The antibody Fv covered a patch of helix and adjoining loops in the C-terminal half of an HTH cro/C1-type domain-containing protein from Eubacteriales, a surface of aromatic and aliphatic side chains mixed with polar and charged ones. All structures and effects on binding were computed from modelled interfaces, and none was measured.

Target sequence: METLKHKPYMKLKGKMKENNIIANDLAHLLNISSTAVLQKINGQSDFFLSEATKIVNEYNWKYEIFLN

Starting design: VH: QVQLVQSGAEVKKPGASVKVSCKASGYTSTDALVSWVRQAPGQGIEWMGWILVDSGDTNYAQKVQGRVTMTTDRSTSTAYMDLRSLRSDDTAVYYCARGPFGDDDDGVFFGGMEVWGQGTTVTVSS VL: DVVMTQSPLSLPVTLGQPASISCRSSQSLLDSDGKTYLNWFQQRPGQSPRRLIYKVSNRDSGVPDRFSGSGSGTDFTLKISRVEAEDVGFYYCMQNAFVPFTFGGGTKVEIK

Co-folded model of the target and the binder:
Amino acid sequence: METLKHKPYMKLKGKMKENNIIANDLAHLLNISSTAVLQKINGQSDFFLSEATKIVNEYNWKYEIFLN
Amino acid sequence: QVQLVQSGAEVKKPGASVKVSCKASGYTSTDALVSWVRQAPGQGIEWMGWILVDSGDTNYAQKVQGRVTMTTDRSTSTAYMDLRSLRSDDTAVYYCARGPFGDDDDGVFFGGMEVWGQGTTVTVSS
Amino acid sequence: DVVMTQSPLSLPVTLGQPASISCRSSQSLLDSDGKTYLNWFQQRPGQSPRRLIYKVSNRDSGVPDRFSGSGSGTDFTLKISRVEAEDVGFYYCMQNAFVPFTFGGGTKVEIK
């Protein structure tokens, strides 16, 4: 029986929408599937720190986007 | 080698604040992550958060979110951890730990807590 | 949060004999970059922690080769091939694959 590991990353979703970034863009950046990206965003799994860092550095964002 | 020297012991009352400093000396890099942890008497180690030295970007443990502020002063190579609204269960030895952090490296993104300060005892009692 | 479970909690050992400490994580620490972010720390009595091992099996500079780390996924082991008196203290595993960084509960190594 699976439970969510965290609440969905709503600040990340907001930043993505503001900048016209979709799940497939992150999938390409992280070299994982779009399904895996959506699972990490929606709390079924989580980004590794390395993955979160790639996102923050690529878009010049702050780690606070992963706050719930 | 980098050495981390922390400020001295503090005795505080509930409701007060404490600010612990952590000065890096010797061979220092701006590509570093400073973690703060604490260890209550006879207990294990609890992570409180980290700060990136170069950008000042922070990440705090949920348990202390809202009560903690971590900062750096690059001119003095000093990191600070300010913990507010102290309670008796904040009594602990507070450590800073520094590790490499980089974005175009071999994938070592790291804060592995390579170098540690000597610890700062904070006692909170009424 | 990733829960790190160590065993045993207390490990009395005879000088010159091997010691083994287990650490288990509540989820895989194997990153998509192929690296596993699991570390081991030693805390001698009255001292601050010292990193021994990073990324499962890499010894830090100055750490004796009697210390070795192994494991994968969720199961990890620190071994001391021949325990010396200076090895007394607490040992902690820690993961930095996910935020928050989390430590195991510690294993006390003592000479019997």
């Amino acid at each position: 029986m699976e439970t969510l590991k965290h609440k969905p990353y709503m600040k990340l979703k907001g930043k993505m929408k503001e900048n016209n970034i979709i799940a497939n863009d992150l999938a390409h950046l992280l070299n994982i599937s779009s399904t895996a990206v959506l699972q990490k965003i929606n709390g079924q799994s989580d980004f590794f720190l390395s993955e979160a860092t790639k996102i923050v550095n690529e878009y010049n964002w702050k780690y606070e986007i992963f706050l719930n | 080698q980098v050495q981390l020297v922390q400020s001295g012991a503090e005795v505080k009352k509930p409701g007060a604040s404490v600010k612990v400093s952590c000065k890096a000396s010797g061979y220092t890099s701006t590509d570093a992550l400073v973690s703060w942890v604490r260890q209550a008497p006879g207990q294990g180690i609890e992570w409180m958060g980290w700060i990136l030295v170069d950008s000042g970007d922070t990440n705090y443990a949920q348990k202390v979110q809202g009560r903690v502020t971590m900062t750096t002063d690059r001119s003095t190579s000093t990191a600070y951890m300010d913990l507010r609204s102290l309670r008796s269960d904040d009594t602990a030895v507070y450590y800073c730990a520094r590790g490499p952090f980089g974005d175009d490296d071999d994938g070592v993104f790291f804060g592995g807590m390579e170098v540690w300060g000597q610890g700062t005892t904070v006692t909170v009692s009424s | 949060d990733v829960v790190m479970t160590q065993s045993p909690l207390s490990l009395p050992v005879t000088l010159g004999q091997p010691a083994s400490i287990s650490c288990r994580s509540s989820q895989s620490l194997l990153d998509s970059d192929g690296k596993t972010y699991l570390n081991w720390f030693q805390q001698r009595p009255g001292q601050s922690p010292r990193r021994l091992i990073y990324k499962v099996s890499n010894r830090d500079s100055g750490v004796p080769d009697r210390f070795s780390g192994s494991g994968s996924g969720t199961d990890f082991t620190l071994k001391i091939s021949r325990v010396e008196a200076e090895d007394v203290g607490f040992y902690y595993c820690m993961q930095n694959a996910f935020v928050p960084f989390t430590f195991g509960g510690g294993t006390k190594v003592e000479i019997k």

Numbering ran sequentially along each chain, without an antibody numbering scheme. Binder residues are marked heavy or light, and unmarked residues are the target's.

At the start, light Ala97, Phe98, Val99 and Phe101 of CDR-L3 lay along the stretch from Asp46 to Leu49. In CDR-L1, light Asp31 rested on Phe48 and hydrogen-bonded to Ser50, while light Ser32 bonded to Glu51. Heavy Trp50, Leu52 and Asp57 of CDR-H2 gathered around Tyr63, and heavy Phe101 of CDR-H3 met Thr53. Each step was made on the best design so far and compared with it.

The first swap, light A97L, was predicted to weaken binding. Like alanine, leucine lay against Phe48 and kept a backbone-to-backbone hydrogen bond with Leu49. However, light Ser32 lost its bond to Glu51, suggesting that the added bulk disturbed the neighboring CDR-L1.

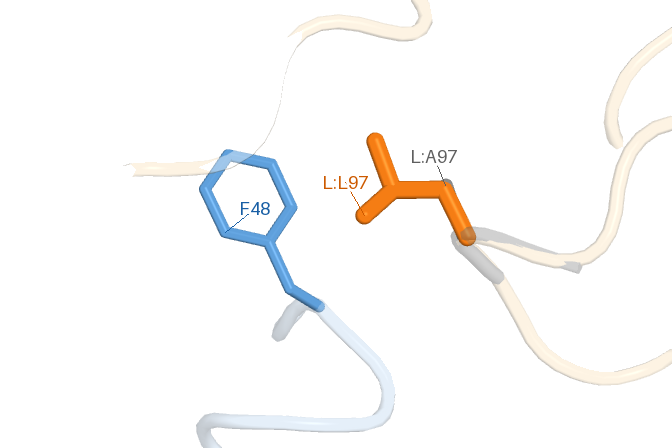
Light A97L beside Phe48, with the old side chain gray, the new one orange and target residues blue, as in all close-ups. These views use one predicted model apiece and draw its polar contacts as dashes; a bond that most other predictions lack is treated as absent in the text.

Predicted affinity also fell with light A97E. The Phe48 contact and backbone bond persisted, and light Asp31 no longer sat near the like charge of Glu51, so the contacts did not explain the decline. With leucine and glutamate both disfavored, the site probably suited a small side chain.

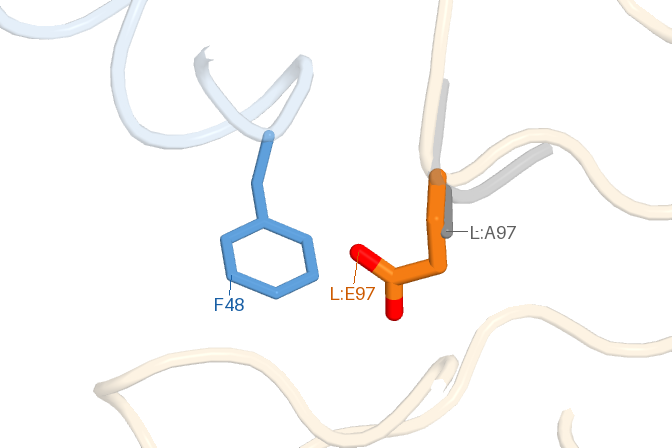
Light A97E beside Phe48.

Heavy S55G, in CDR-H2, was predicted to be harmless but brought no gain. Serine had no consistent contact with the target and glycine only grazed Lys62, as expected of a peripheral position. The starting design was retained.

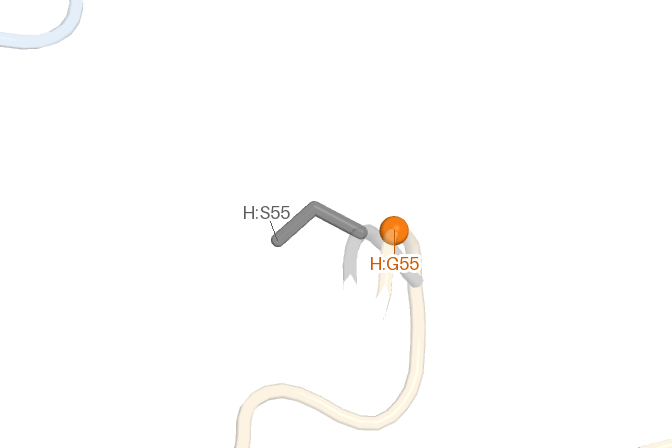
Heavy S55G, with no target residue near enough to draw.

Together, light L30M and D31Y were predicted to weaken binding greatly. Light Leu30 had only brushed Phe48, whereas light Asp31 had lain against it and bonded to Ser50. The variant could not be placed reliably on the target. A bulky ring may not have fitted where the short aspartate had, although the swaps were not separated.

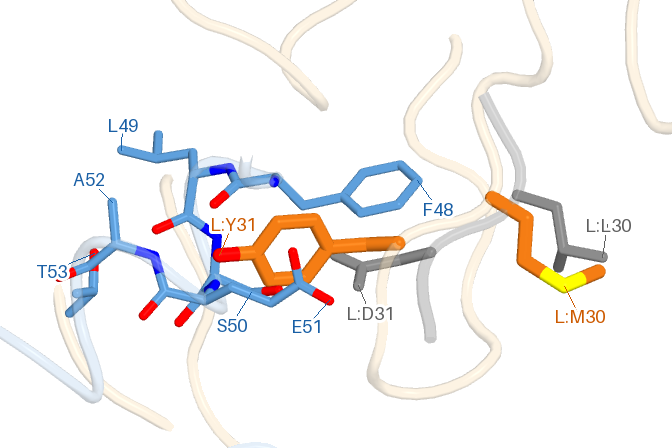
Light D31Y and L30M laid onto the earlier pose, near Phe48, Ser50 and Glu51.

With heavy F110L in CDR-H3, predicted affinity rose. Phenylalanine had made no lasting contact, but leucine settled against Leu49 and Ser50, and light Gln27 gained a hydrogen bond to Lys5. The smaller, branched side chain probably fitted beside the nonpolar Leu49 more readily than a flat ring. This became the best design so far.

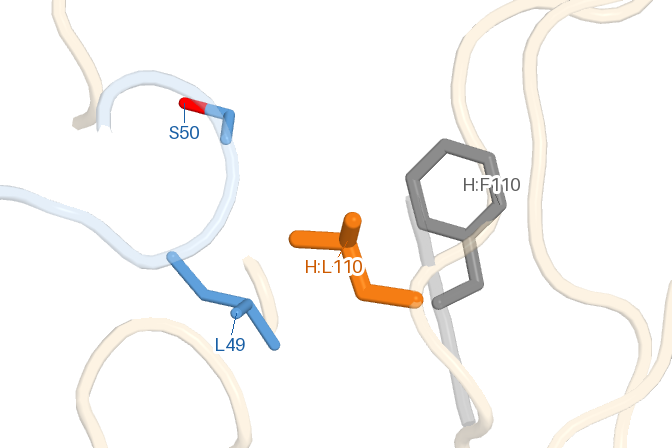
Heavy F110L with Leu49 and Ser50.

Light Y37W and V99K were jointly predicted to strengthen binding. In CDR-L1, light Trp37 just reached Ser50, where tyrosine had made no stable contact. Light Val99 had rested on Leu49; lysine instead formed a salt bridge with Asp46, hydrogen-bonded to Tyr9 and the Phe66 backbone, and lay against Phe66 and Leu67. Its long carbon chain and charged tip plausibly suited this mixed surface.

Elsewhere, light Ser32 bonded to the backbone of the target's Leu30 and light Asp33 paired with Lys54, while heavy Phe101 left Thr53. Both swaps were carried forward, their individual shares unresolved.

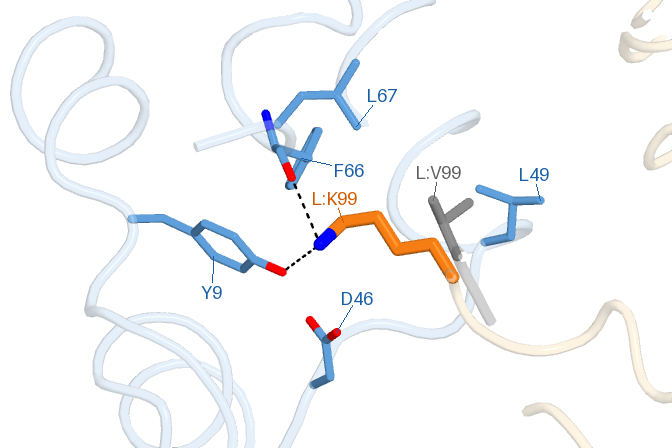
Light V99K with Tyr9, Asp46, Leu49, Phe66 and Leu67.

Predicted affinity fell sharply when heavy D57N was combined with light L29K. Heavy Asp57 had contacted Tyr63 and bonded to its backbone, though close to the like charge of Glu64; light Leu29 had only skimmed Phe48. No dependable binding arrangement emerged. Asparagine may have been a poorer partner for the backbone, or lysine may have unsettled CDR-L1 by replacing a nonpolar residue.

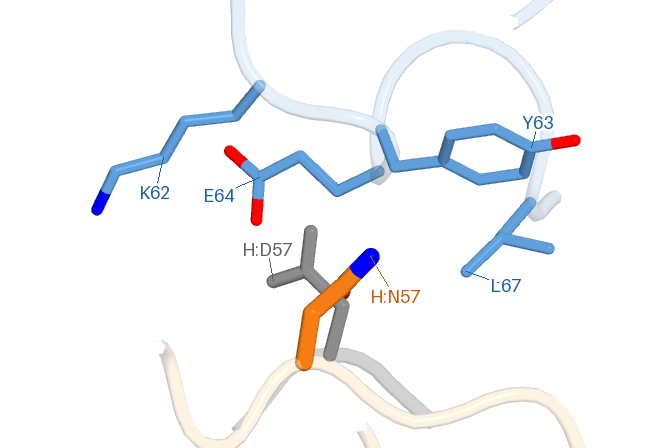
Heavy D57N laid onto the earlier pose, near Lys62, Tyr63, Glu64 and Leu67.

The next step, heavy D103V with light F101V, was predicted to be helpful. In CDR-H3, valine sat against Asn57, which aspartate had scarcely reached, while the shortened light residue largely withdrew from Leu49. Heavy Trp50 now met Leu49, heavy Phe101 moved from Leu49 back to Thr53, and heavy Val108 reached Ser50. Heavy Leu110 lost Ser50, and light Lys99 lost its bond to Tyr9.

Removing a charge may have let CDR-H3 lie closer to the helix, and removing a ring may have made room around Leu49. The pair joined the best design so far.

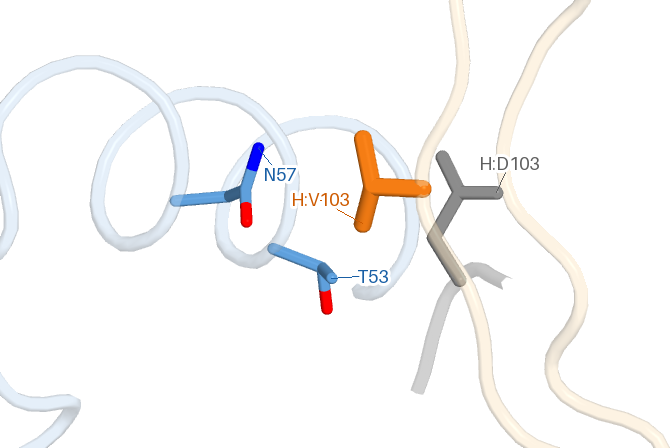
Heavy D103V with Thr53 and Asn57.

Heavy N59D with heavy F101Q was predicted to be very harmful. Heavy Asn59 of CDR-H2 had lain against Tyr63, but aspartate merely grazed Leu67, and glutamine did not keep the ring's contact with Thr53. Heavy Val103 also left Asn57, and heavy Val108 left Ser50 and Lys54. CDR-H3 appeared to have loosened from the helix, though either swap could have been responsible.

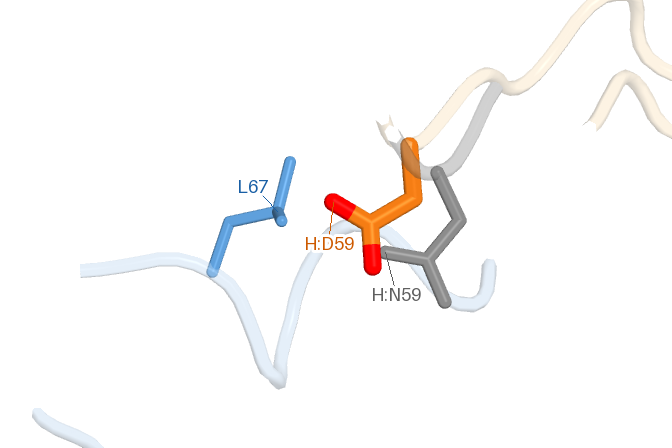
Heavy N59D near Leu67, with the old binder laid onto the new pose.

Light L30F and the reversion light V101F were together predicted to weaken binding. Light Phe30 touched Phe48 as faintly as leucine had. Light Phe101 regained firm contact with Leu49, but heavy Leu52 and Asp57 lost their packing against Tyr63. A local gain thus seemed to come at the expense of the fit of CDR-H2.

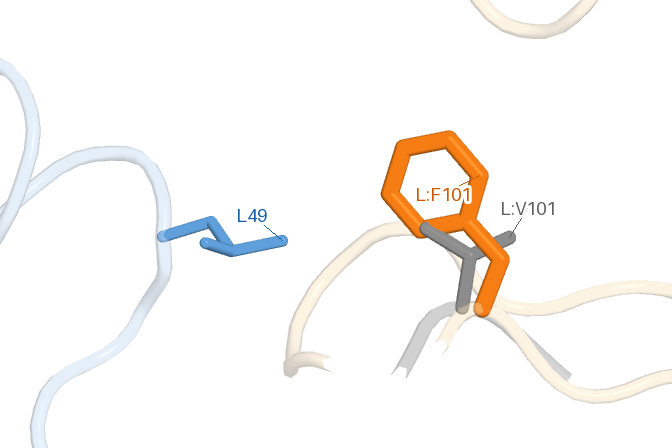
Light V101F beside Leu49.

Predicted affinity was essentially unchanged by heavy T58S in CDR-H2. Both residues only brushed Tyr63, so threonine's extra methyl group apparently contributed little. The swap was not adopted.

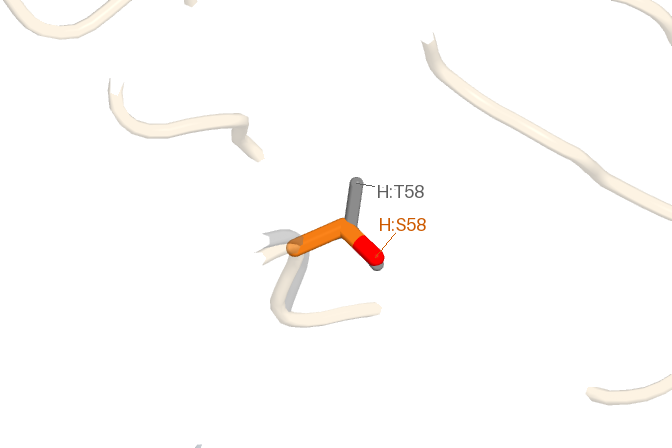
Heavy T58S, with no target residue near enough to draw.

Combining light L29I with light K99N was predicted to be harmful. Isoleucine gave up leucine's faint contact with Phe48. Light Lys99 by now rested mainly on Leu49, as did asparagine. The other losses lay nearby: light Ser32 released the target's Leu30 backbone, light Trp37 left Ser50, and light Ala97 left Phe48. Either swap might have altered how the light-chain loops sat.

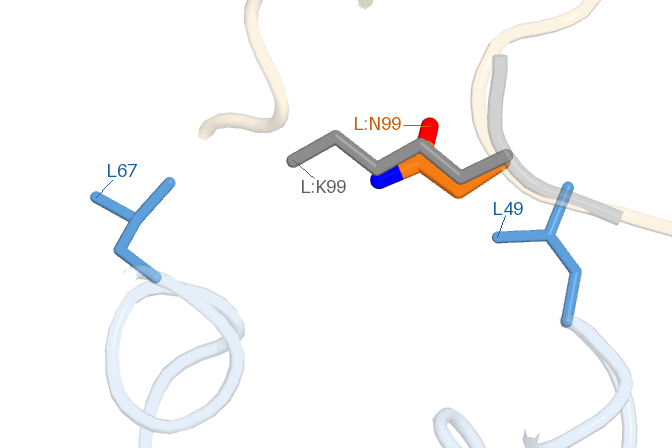
Light K99N with Leu49 and Leu67.

Heavy F101W with light A97D was predicted to weaken binding severely. Tryptophan only skimmed Thr53 and Tyr63, whereas phenylalanine had sat firmly on Thr53. Light Asp97 kept the Phe48 contact and the backbone bond to Leu49. The binder shifted, separating heavy Leu52 from Tyr63, light Trp37 from Ser50 and light Lys99 from Leu49. The result fitted the earlier preference for alanine, but the larger ring could also have contributed.

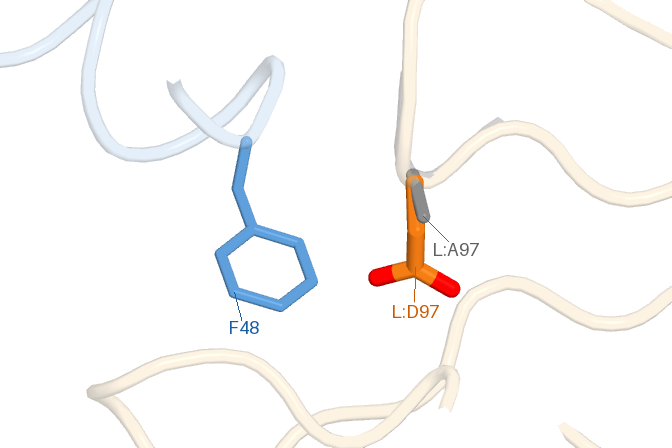
Light A97D beside Phe48.

For light D31N with light F98L, predicted affinity fell. Asparagine preserved the Phe48 contact and the Ser50 hydrogen bond. Leucine reached only Phe48, whereas phenylalanine had also covered Asp46 and Phe47. Heavy Leu110 regained Ser50, but light Ser32, Asp33 and Trp37 lost their respective contacts with the target's Leu30, Lys54 and Ser50. Reduced aromatic coverage was a plausible cause, though the lost charge could not be excluded.

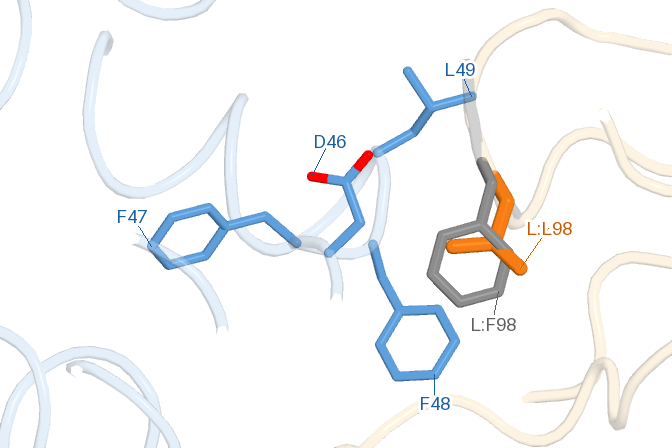
Light F98L with Asp46, Phe47, Phe48 and Leu49.

On its own, light K99T was predicted to weaken binding greatly. Threonine still rested on Leu49, and the only contact lost was the bond from light Ser32 to the target's Leu30 backbone, which hardly explained so large an effect. Since the valine and asparagine designs had also fared worse, lysine's length or positive charge probably mattered.

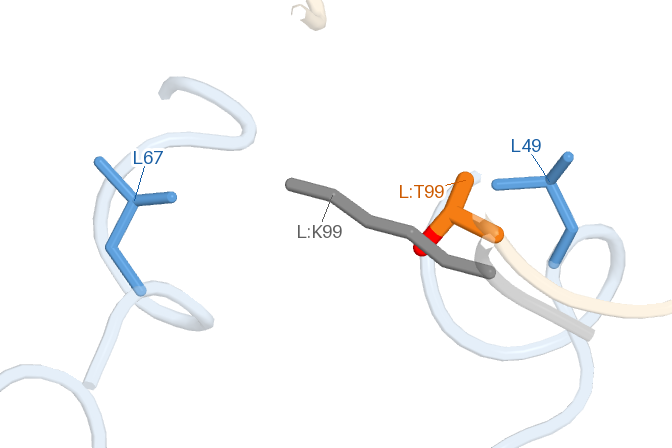
Light K99T with Leu49 and Leu67.

A large fall in predicted affinity followed heavy W50V. Tryptophan had spanned Leu49 and Tyr63, and valine held neither. Light Lys99 also left Leu49, and a new contact between heavy Val103 and Thr53 did not compensate. The broad indole ring was probably needed to fill the space between these target side chains.

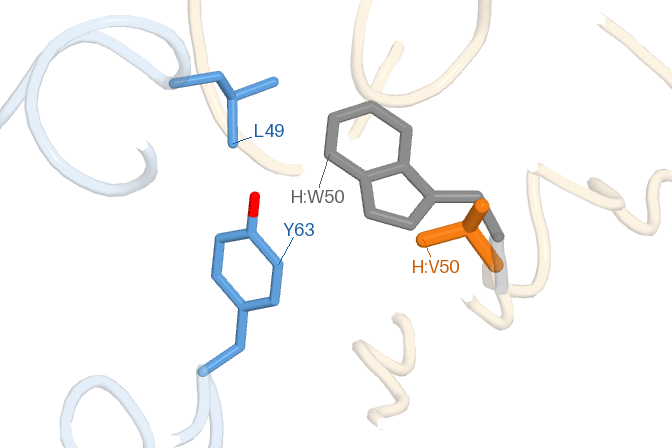
Heavy W50V with Leu49 and Tyr63.

Light L30I with light D31F was predicted to be very harmful. No reliable complex was obtained, so the former contacts with Phe48 and Ser50 could not be followed. Phenylalanine could not reproduce the aspartate's hydrogen bond and, like tyrosine, may have been too large, although the neighboring leucine had again changed too.

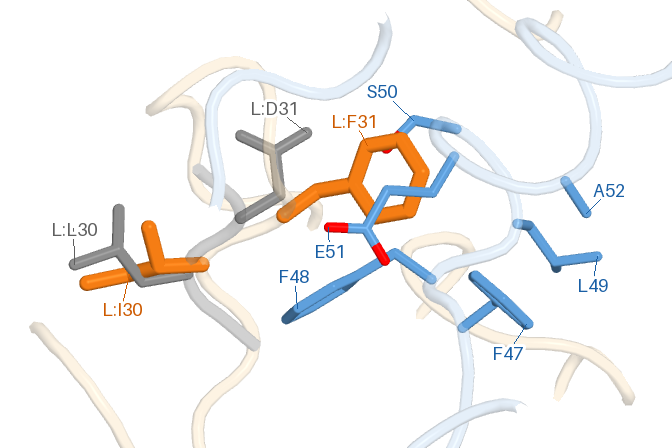
Light D31F and L30I laid onto the earlier pose, near Phe48, Ser50 and Glu51.

Made alone, light D31R caused predicted affinity to fall steeply. The model again found no convincing placement, showing that a swap at this site was enough to cause that. A charge opposite to the nearby Glu51 offered no rescue. Aspartate and asparagine had held Phe48 and Ser50 while every large replacement lost the pose, suggesting that size was the main constraint.

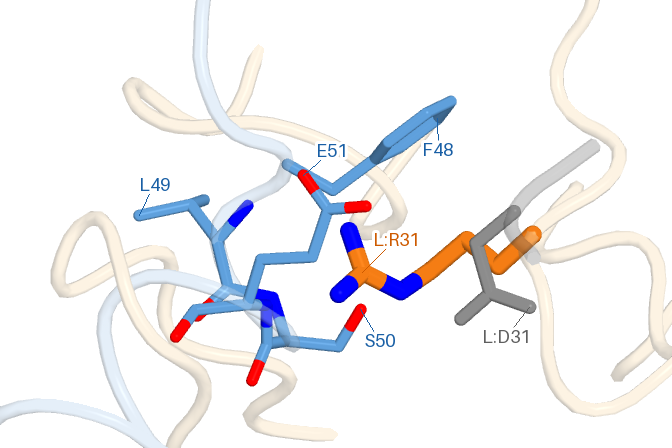
Light D31R laid onto the earlier pose, near Phe48, Leu49, Ser50 and Glu51.

The best design overall carried heavy D103V and F110L with light Y37W, V99K and F101V. Its interface was modelled with confidence, and it was predicted to bind far more strongly than the starting design.

Final design: VH: QVQLVQSGAEVKKPGASVKVSCKASGYTSTDALVSWVRQAPGQGIEWMGWILVDSGDTNYAQKVQGRVTMTTDRSTSTAYMDLRSLRSDDTAVYYCARGPFGVDDDGVFLGGMEVWGQGTTVTVSS VL: DVVMTQSPLSLPVTLGQPASISCRSSQSLLDSDGKTWLNWFQQRPGQSPRRLIYKVSNRDSGVPDRFSGSGSGTDFTLKISRVEAEDVGFYYCMQNAFKPVTFGGGTKVEIK

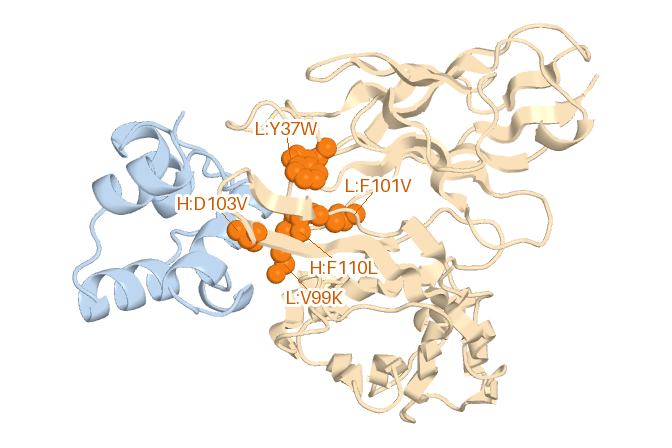
The final complex, with the target pale blue, the binder pale orange and side chains differing from the start as orange spheres.

Overall, the predictions favored a binder anchored on Phe48, Leu49, Ser50 and Tyr63. Around Phe48 they favored a small light Ala97, with its backbone bonded to Leu49, an aromatic light Phe98, and a short, polar light Asp31 bonded to Ser50. Leu49 was best served by the broad heavy Trp50, which also reached Tyr63, the aliphatic heavy Leu110 and the long light Lys99. Designs with a small light Val101 beside them fared better.

Along the helix, the favored design placed nonpolar heavy Phe101, Val103 and Val108 against Thr53, Asn57 and Lys54, with light Trp37 on Ser50 and light Asp33 paired with Lys54. It also kept heavy Leu52, Asp57 and Asn59 around Tyr63. Heavy positions 55 and 58 tolerated the small changes tried. The predictions argued against large side chains at light 31, bulkier or acidic ones at light 97, and shortening heavy Trp50 or light Lys99; less directly, they discouraged replacing light Phe98 or heavy Phe101.